Target, ribonuclease P protein component from Actinomycetes: MLPSENRLRRRDDFGTAVRRGRRAGRPHLVVHLSSGNDPHPAAETPLPPRAGFVVSKAVGNAVTRNRVKRRLRHLVRDRLSGLPPGSLVVVRALPGADGATYDQLARDLDAALERLLGGVRP

Starting antibody Fv, with heavy (H:) and light (L:) chains each numbered sequentially: VH: QVQLVQSGAEVKKPGASVKVSCKAFGYTFTDHSIHWVRQAPGQGLEWVGWIRPDYGMTRYAQKFQGRVTMTRDTSISTAYMELSRLRSDDTAVYYCARFNFEGDINYIDYWGQGTMVTVSS VL: DIQMTQSPSSVSASVGDRVTIACQASQSISDFLNWYQQRPGKAPQLLIYKASSLKSGVPSRFSGSGSGTDFTLTINSLQPEDFATYYCQQSDSFPYTFGGGTKLEIK

Co-folded model of the target and the binder:
């Protein structure tokens, strides 16, 4: 679903996005975004944006959680090109995300990303 | 302490372009985005767009897409807004403003003094 | 785009009066609403963010309330310096639109 080079897999990278990134909360999800902090040296290829997803048991059973996670992956995939190189993004589903329409999740994600992109790191 | 100082008033003919500057003082320029907001005489505030000084990334309101370009020069802590193909209804005071982002709270905390742009034949 | 409707468009009041200004969003914006004051010939200044939080240095006679689509700014015991135009702005969804403004004039 999400290309392998855009998957956030390491626990340390999830922690970086959450602790060092900025967050934006929406009714159905929270987005954490870290800009990767450094420009690549001129001789190196910039890293692509990477995304991870957190859907806890508070959202629902395993079937429900997998469905929510798949929807969020699809939504984020379509938005990767708008993220700065080296970005780490974590999308956490909130209770009630399973009852949201795809369009509601999209609006929440877009509002969060725009807010985060319009601000800079401290 | 934080201050945004804009370039002086401009008078332009329809079809021309104008470039307004906004020099930042009292903070690290690359730590905050700059928003541009305009106000026609006797009218309300209208958001034009923003620029992130760190990457030069921009967003424009749809109304201005294709006519506005926002740039910056980080070496002199200055943001720029250029509006092309001017029309008489572009006559307004143009403000630059510093965007503040704390947690999930966002607002404009400091404004430039404004630049009057008059478009008349 | 989210439309922001302010009412009234103008109000006349006396020093010492209590004034309430309304702002309505065309869709829910949760509590992502800011209020700005603009004195004649001056740039706007932030008064209130996130519907009800006062910016540091803003007098306590200013207060904000609301969530969802309906918001109010209240000024208790008006002072001469409060005669200005007040704008709401939603900060929920791009583009971050402003209301049409409310001009507060001395009676």
């Amino acid at each position: 679903m999400l290309p392998s080079e855009n998957r956030l897999r390491r626990r340390d990278d999830f922690g970086t996005a959450v602790r060092r990134g900025r967050r934006a909360g929406r009714p159905h999800l929270v987005v954490h975004l870290s800009s990767g902090n450094d420009p690549h040296p001129a001789a190196e290829t910039p890293l692509p944006p990477r995304a991870g997803f957190v859907v806890s048991k508070a959202v629902g059973n395993a079937v429900t959680r997998n469905r929510v996670k798949r929807r969020l992956r699809h939504l984020v995939r379509d938005r990767l090109s708008g993220l700065p190189p080296g970005s780490l993004v974590v999308v956490r589903a909130l209770p009630g995300a399973d009852g949201a329409t795809y369009d509601q999740l999209a609006r929440d994600l877009d509002a969060a990303l725009e807010r985060l992109l319009g601000g800079v790191r401290p | 302490q934080v201050q945004l100082v804009q370039s002086g008033a401009e008078v332009k003919k329809p079809g021309a372009s104008v470039k307004v500057s906004c020099k930042a003082f009292g903070y690290t320029f690359t730590d905050h985005s700059i928003h541009w907001v305009r106000q026609a005489p006797g009218q309300g505030l209208e958001w034009v767009g923003w620029i992130r000084p760190d990457y030069g990334m921009t967003r424009y309101a749809q109304k201005f897409q294709g006519r506005v370009t926002m740039t910056r020069d980080t070496s002199i802590s200055t943001a720029y807004m250029e509006l092309s193909r001017l029309r008489s209804d572009d006559t307004a005071v143009y403000y630059c403003a510093r965007f503040n982002f704390e947690g999930d709270i966002n607002y404009i905390d400091y404004w430039g003094q404004g630049t009057m742009v008059t478009v008349s034949s | 785009d989210i439309q922001m409707t302010q009412s009234p468009s103008s109000v006349s009041a006396s020093v010492g009066d209590r004034v309430t200004i309304a702002c309505q969003a065309s869709q829910s914006i949760s509590d992502f609403l800011n209020w700005y004051q603009q004195r004649p010939g001056k740039a706007p200044q932030l008064l209130i963010y996130k519907a009800s939080s006062l910016k540091s240095g803003v007098p306590s006679r200013f207060s904000g309330s609301g969530s969802g689509t309906d918001f109010t700014l209240t000024i208790n015991s008006l002072q001469p310096e409060d005669f200005a135009t007040y704008y709401c702005q939603q900060s929920d969804s791009f583009p971050y639109t402003f209301g049409g403004g409310t001009k507060l004039e001395i009676k």

All structures and outcomes described here were predicted rather than measured, and real binding may differ.

The first mutant carried H:Asp31→Trp in CDR-H1 and was predicted to form a less stable complex than the starting design. The aspartate had only grazed target Val120, Arg121 and Pro122. A large indole may have been hard to accommodate beside this terminal loop, but the mutant could not be placed reliably, so the cause remained open. The starting design stayed the running best.

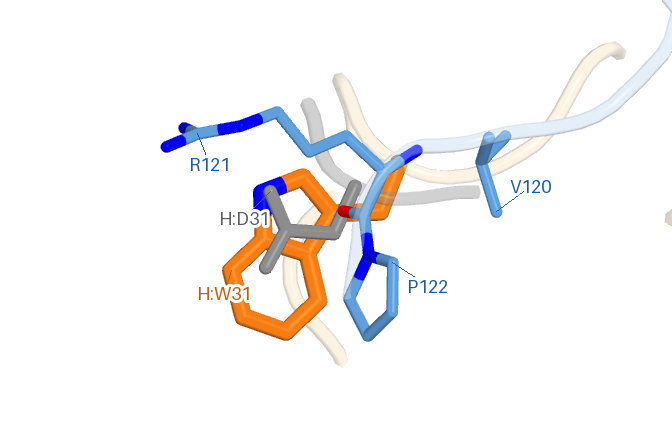
H:Asp31→Trp beside target Val120, Arg121 and Pro122, with the old side chain gray, the new one orange and the target residues blue. These views use one predicted model apiece and draw its polar contacts as dashes; some don't hold up in repeat predictions, and the text doesn't count them.

Together, H:His32→Tyr, H:Asn106→Thr and L:Tyr96→Phe were expected to be detrimental to binding and were dropped. H:Asn106 in CDR-H3 had rested against target Arg115, while H:His32 had lightly touched target Val120, and L:Tyr96 target Glu114 and Arg115. No dependable structure emerged, and the loss could not be assigned to any one replacement.

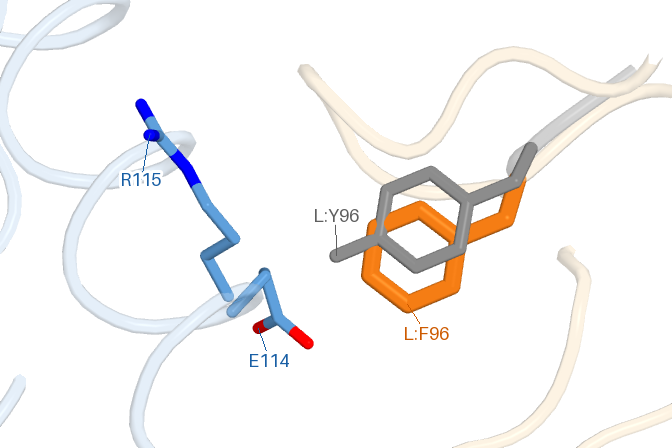
L:Tyr96→Phe near target Glu114 and Arg115.

As a set, H:Asn106→Glu, L:Asp92→Met and L:Phe94→Tyr appeared to disfavor predicted binding, and none was kept. In CDR-L3, L:Asp92 had formed a salt bridge with target Arg26 and a backbone hydrogen bond to target Arg115. L:Phe94 had lain against target Glu114, and H:Asn106 against Arg115. Methionine cannot form a salt bridge, which was one possible cost, but the new contacts were too uncertain to interpret.

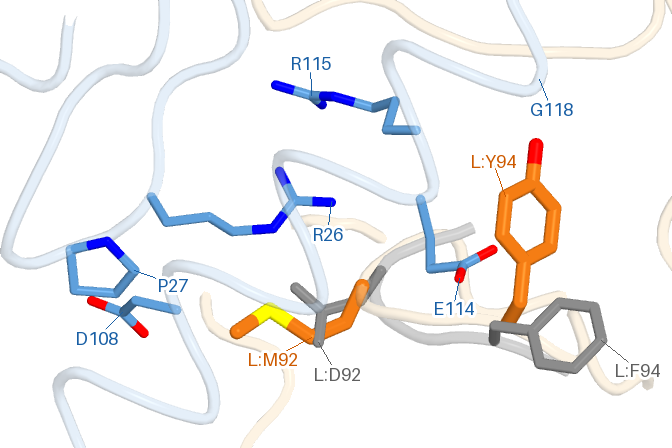
L:Asp92→Met and L:Phe94→Tyr with target residues including Arg26, Glu114, Arg115 and Gly118.

With L:Asp92→Gln alone, the complex was predicted to be less stable, and the aspartate stayed. Glutamine can hydrogen-bond but lacks the charge that had paired with target Arg26. The starting interface may have depended on that pairing, although the mutant yielded no trustworthy pose to confirm it.

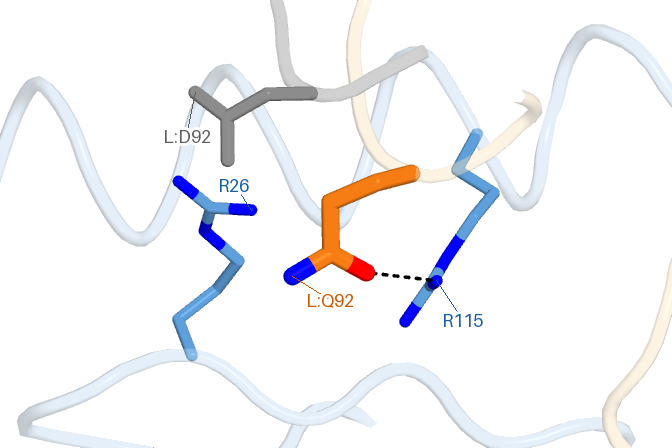
L:Asp92→Gln beside target Arg26 and Arg115.

The combination of H:Ser33→Asn, H:Trp50→Tyr and H:Tyr55→Leu was expected to be strongly detrimental to binding and was discarded. H:Ser33 had hydrogen-bonded to the backbone of target Gly118, at the end of a helix. In CDR-H2, H:Trp50 had hydrogen-bonded to target Glu114 and covered Glu114, Leu117 and Gly118, while H:Tyr55 had leaned on target Pro84. Shrinking both aromatic residues while enlarging the serine plausibly spoiled this fit, but the mutant's placement was unresolved and the effects could not be separated.

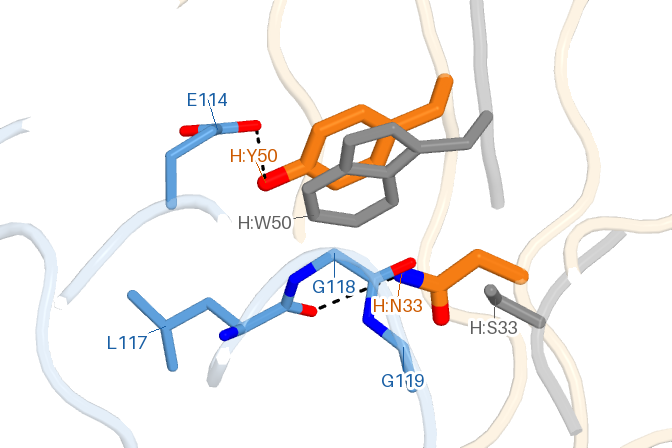
H:Trp50→Tyr and H:Ser33→Asn near target Glu114, Leu117, Gly118 and Gly119.

Taken on its own, H:Phe99→Leu in CDR-H3 appeared to favor predicted binding by a large margin. The phenylalanine had pressed on target Gly118, whereas leucine only skimmed Gly118, Gly119 and Val120. Around it, H:His35 gained a hydrogen bond to the Gly118 backbone, H:Asn106 gained one to target Arg22, and H:Arg52 settled against target Leu117. H:Phe101 lost its packing with target Arg115, Leu116 and Gly119. Glycine leaves its backbone unusually accessible, and the smaller leucine may have let polar neighbors reach it. This mutant became the running best.

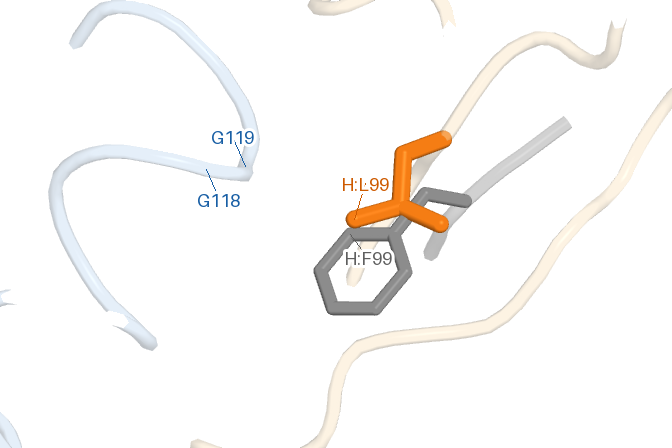
H:Phe99→Leu beside target Gly118 and Gly119.

Once the binder also acquired H:His32→Tyr, L:Phe94→Tyr and L:Tyr96→Phe, the complex was predicted to be more stable, and all three were carried forward. Their own contacts explained little. H:Tyr32 touched target Val120 more lightly than histidine had, L:Tyr94 kept the packing against target Glu114, and L:Phe96 gave up a marginal contact with target Arg115. The gains lay in CDR-H3, where the H:Gly103 backbone bonded to target Arg22, and H:Asp104 met target Ala24 and bonded to the Gly25 backbone. H:Arg52 no longer packed against target Leu117. The benefit may have been indirect, and no single replacement could be credited.

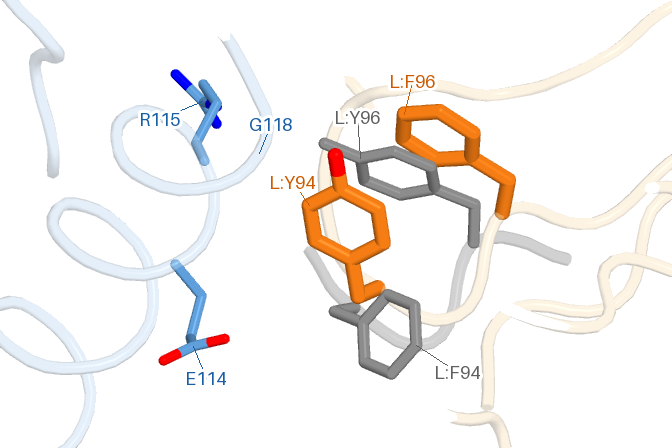
L:Phe94→Tyr and L:Tyr96→Phe near target Glu114, Arg115 and Gly118.

Relative to the running best, H:Tyr32→Thr was expected to be neutral for binding and was not adopted. Both side chains only brushed target Val120, suggesting that the ring contributed little there. H:Phe101 gained packing against Val120, while H:Asp104 lost its contacts with target Ala24 and Gly25.

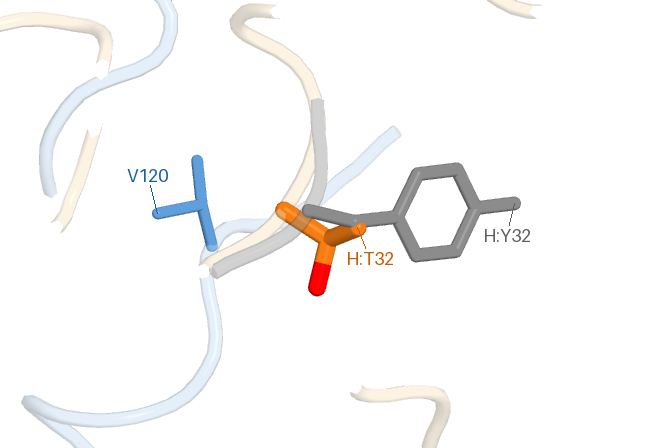
H:Tyr32→Thr beside target Val120.

By itself, H:Gly103→Arg in CDR-H3 appeared to favor binding in the prediction and became part of the running best. Glycine had offered a backbone hydrogen bond to target Arg22. Arginine instead bonded to the backbones of target Val18, Arg19 and Gly21, and its own backbone paired with that of target Arg23. A target helix ends here, and the free carbonyls at such ends suit the hydrogen-bond donors of a guanidinium group. That probably outweighed the like charges now close together: H:Arg103 near target Arg23, and H:Arg52 near target Arg22. Elsewhere, H:Asp31 gained a backbone pairing with target Arg121 and H:Phe101 regained target Arg115, though both lost packing against target Pro122, as did H:Asp104 against target Ala24.

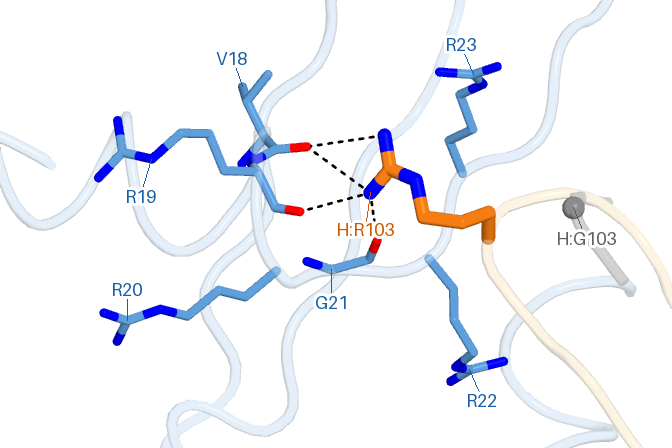
H:Gly103→Arg with the target stretch from Val18 to Arg23.

With H:Tyr55→Leu, H:Arg59→Tyr and L:Asp92→Glu, the modelled complex was less stable, so the running best stood. H:Leu55 kept target Pro84 but lost Pro85. H:Tyr59 packed against and hydrogen-bonded to target Glu114, where arginine had made a salt bridge. L:Glu92 retained the bridge to target Arg26 and the backbone bond to target Arg115, but not the bridge that aspartate had by then formed with Arg115. H:Tyr32 and H:Glu102 also came away from target Pro122. Reduced proline packing and weaker charge pairing could each have contributed.

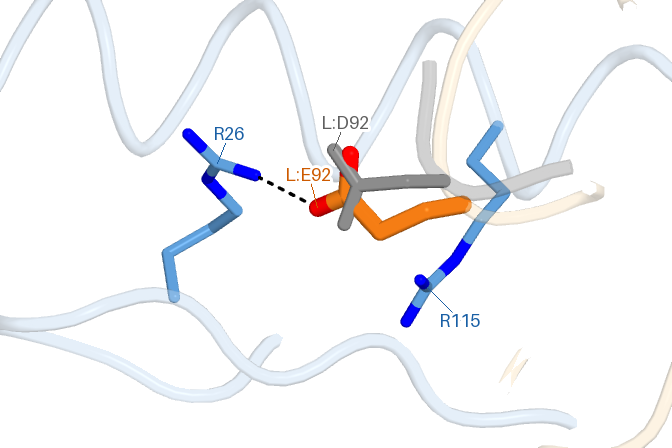
L:Asp92→Glu beside target Arg26 and Arg115.

L:Ser91→Gly in CDR-L3 was predicted to be strongly detrimental to binding and was rejected. Serine and glycine both made only glancing contact with target Arg115, yet the whole binder shifted. H:Arg52 lost its bond to the target Gly119 backbone and its packing against target Val120, H:Ser33 took up bonds to Gly119, and H:Tyr32 moved from target Pro122 to Val120. Direct contacts at L:Ser91 did not explain the loss, but glycine's flexibility may have loosened a loop that helped orient the binder.

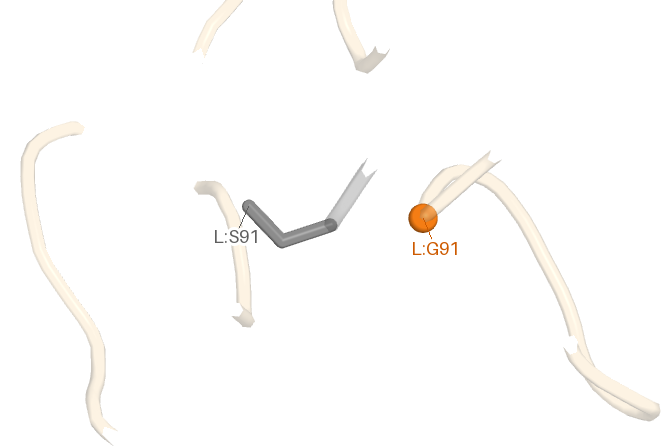
L:Ser91→Gly, with no target residue near enough to be drawn.

Applied alone to the running best, L:Asp92→Gln appeared neutral for predicted binding and was not retained. The salt bridges to target Arg26 and Arg115 disappeared, but the backbone bond to Arg115 survived. H:Asp104, H:Asn106 and L:Ser91 all gained hydrogen bonds to that arginine, while H:Tyr55 lost its packing against target Pro84. The new bonds may have compensated for the missing charge, which would explain why a replacement that had hurt the starting design was tolerated here.

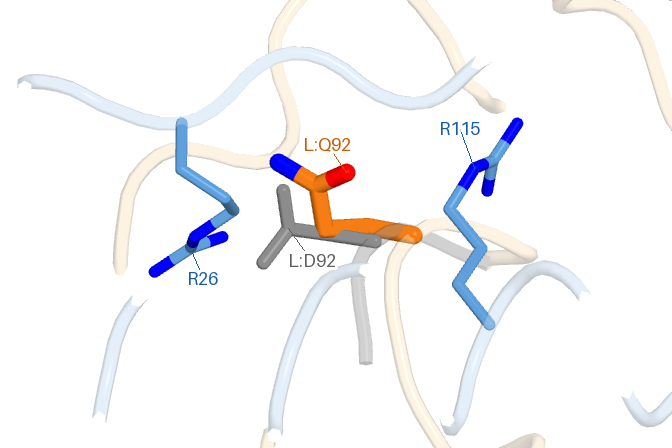
L:Asp92→Gln with target Arg26 and Arg115.

A binder carrying H:Thr30→Val, H:Arg52→Phe and L:Tyr94→Glu was predicted to form a much less stable complex and was set aside. H:Val30 lost only a faint contact with target Val120. H:Phe52 lay against target Val120 and Arg121, but could not supply arginine's hydrogen bonds to the target Leu117 and Gly119 backbones. L:Tyr94 had covered target Glu114, Arg115 and Gly118, whereas glutamate kept only Glu114, making a backbone hydrogen bond but bringing two negative charges together. The binder also shifted on the target. Lost backbone bonds and repulsion were both plausible causes, though neither was isolated.

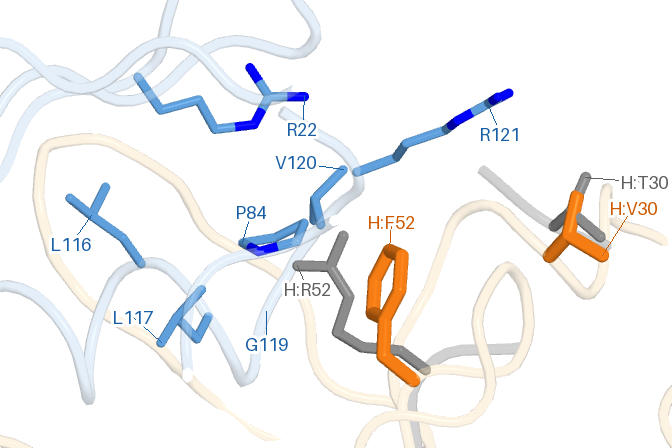
H:Arg52→Phe and H:Thr30→Val with target residues including Arg22, Leu117, Gly119, Val120 and Arg121.

H:Tyr32→Phe was expected to be neutral for binding, and tyrosine stayed. Removing the hydroxyl exchanged packing against target Pro122 for a light touch on target Val120. As with threonine earlier, this suggested that the position depended little on any particular side-chain contact.

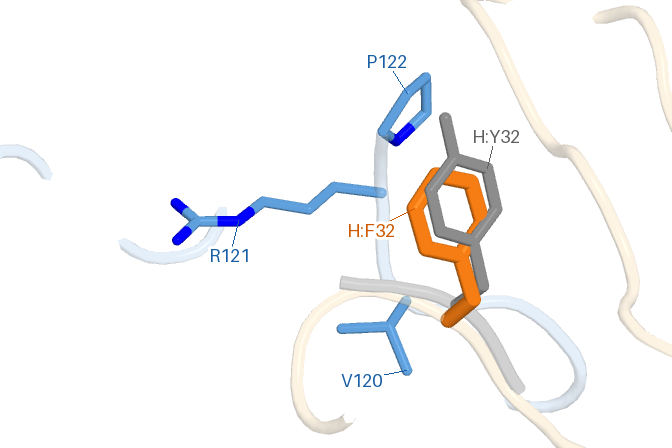
H:Tyr32→Phe near target Val120, Arg121 and Pro122.

On its own, H:Asp31→Gln appeared to leave predicted binding about the same and was not carried forward. Glutamine lost the salt bridge and packing with target Arg121 but preserved the hydrogen bond between the two backbones. The charge pair therefore seemed dispensable, although the earlier tryptophan result cautioned against assuming that any side chain would fit.

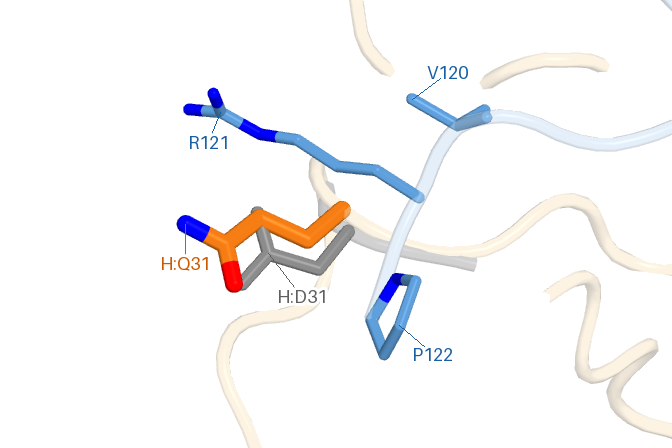
H:Asp31→Gln near target Val120, Arg121 and Pro122.

The best design overall combined H:His32→Tyr, H:Phe99→Leu, H:Gly103→Arg, L:Phe94→Tyr and L:Tyr96→Phe. It was predicted to bind far better than the starting design, and its interface was modelled with confidence.

Final sequences: VH: QVQLVQSGAEVKKPGASVKVSCKAFGYTFTDYSIHWVRQAPGQGLEWVGWIRPDYGMTRYAQKFQGRVTMTRDTSISTAYMELSRLRSDDTAVYYCARLNFERDINYIDYWGQGTMVTVSS VL: DIQMTQSPSSVSASVGDRVTIACQASQSISDFLNWYQQRPGKAPQLLIYKASSLKSGVPSRFSGSGSGTDFTLTINSLQPEDFATYYCQQSDSYPFTFGGGTKLEIK

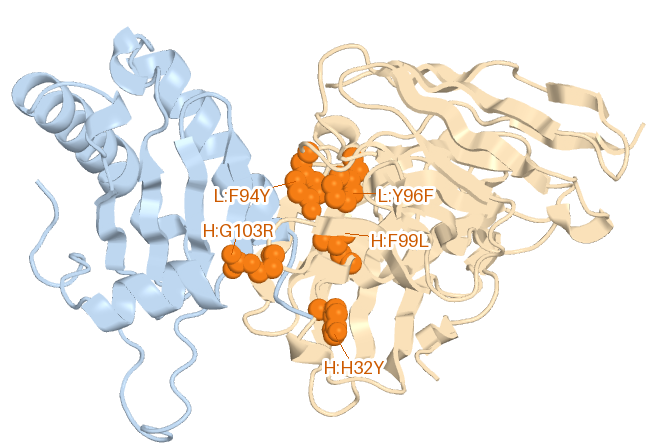
The whole final complex, with the target pale blue, the binder pale orange and the side chains that differ from the start as orange spheres.

The predictions favored a binder that hydrogen-bonded to the target's backbone at two helix ends. H:Ser33, H:His35 and H:Arg52 supplied polar side chains to target Leu117 through Gly119, and H:Arg103 reached target Val18, Arg19 and Gly21. The clearest single preferences were for leucine over the bulkier phenylalanine at H:99, and for a long hydrogen-bond donor at H:103, even amid the target's arginines.

Around these sites, the favored design used aromatic packing: H:Trp50, H:Phe101, L:Phe32 and L:Tyr94 against the target helix spanning Glu114 to Gly118, and H:Tyr55 against target Pro84 and Pro85. H:Arg59 paired with target Glu114, and L:Asp92 with target Arg26 and Arg115, although the need for that aspartate depended on the surrounding design. H:32 tolerated threonine or phenylalanine, and H:31 tolerated glutamine.

The predictions argued most directly against glycine at L:91 and, in the starting design, tryptophan at H:31. On the weaker evidence of combined replacements, they also disfavored smaller side chains at H:50 and H:55, loss of the arginines at H:52 and H:59, and an acidic residue at L:94 facing target Glu114.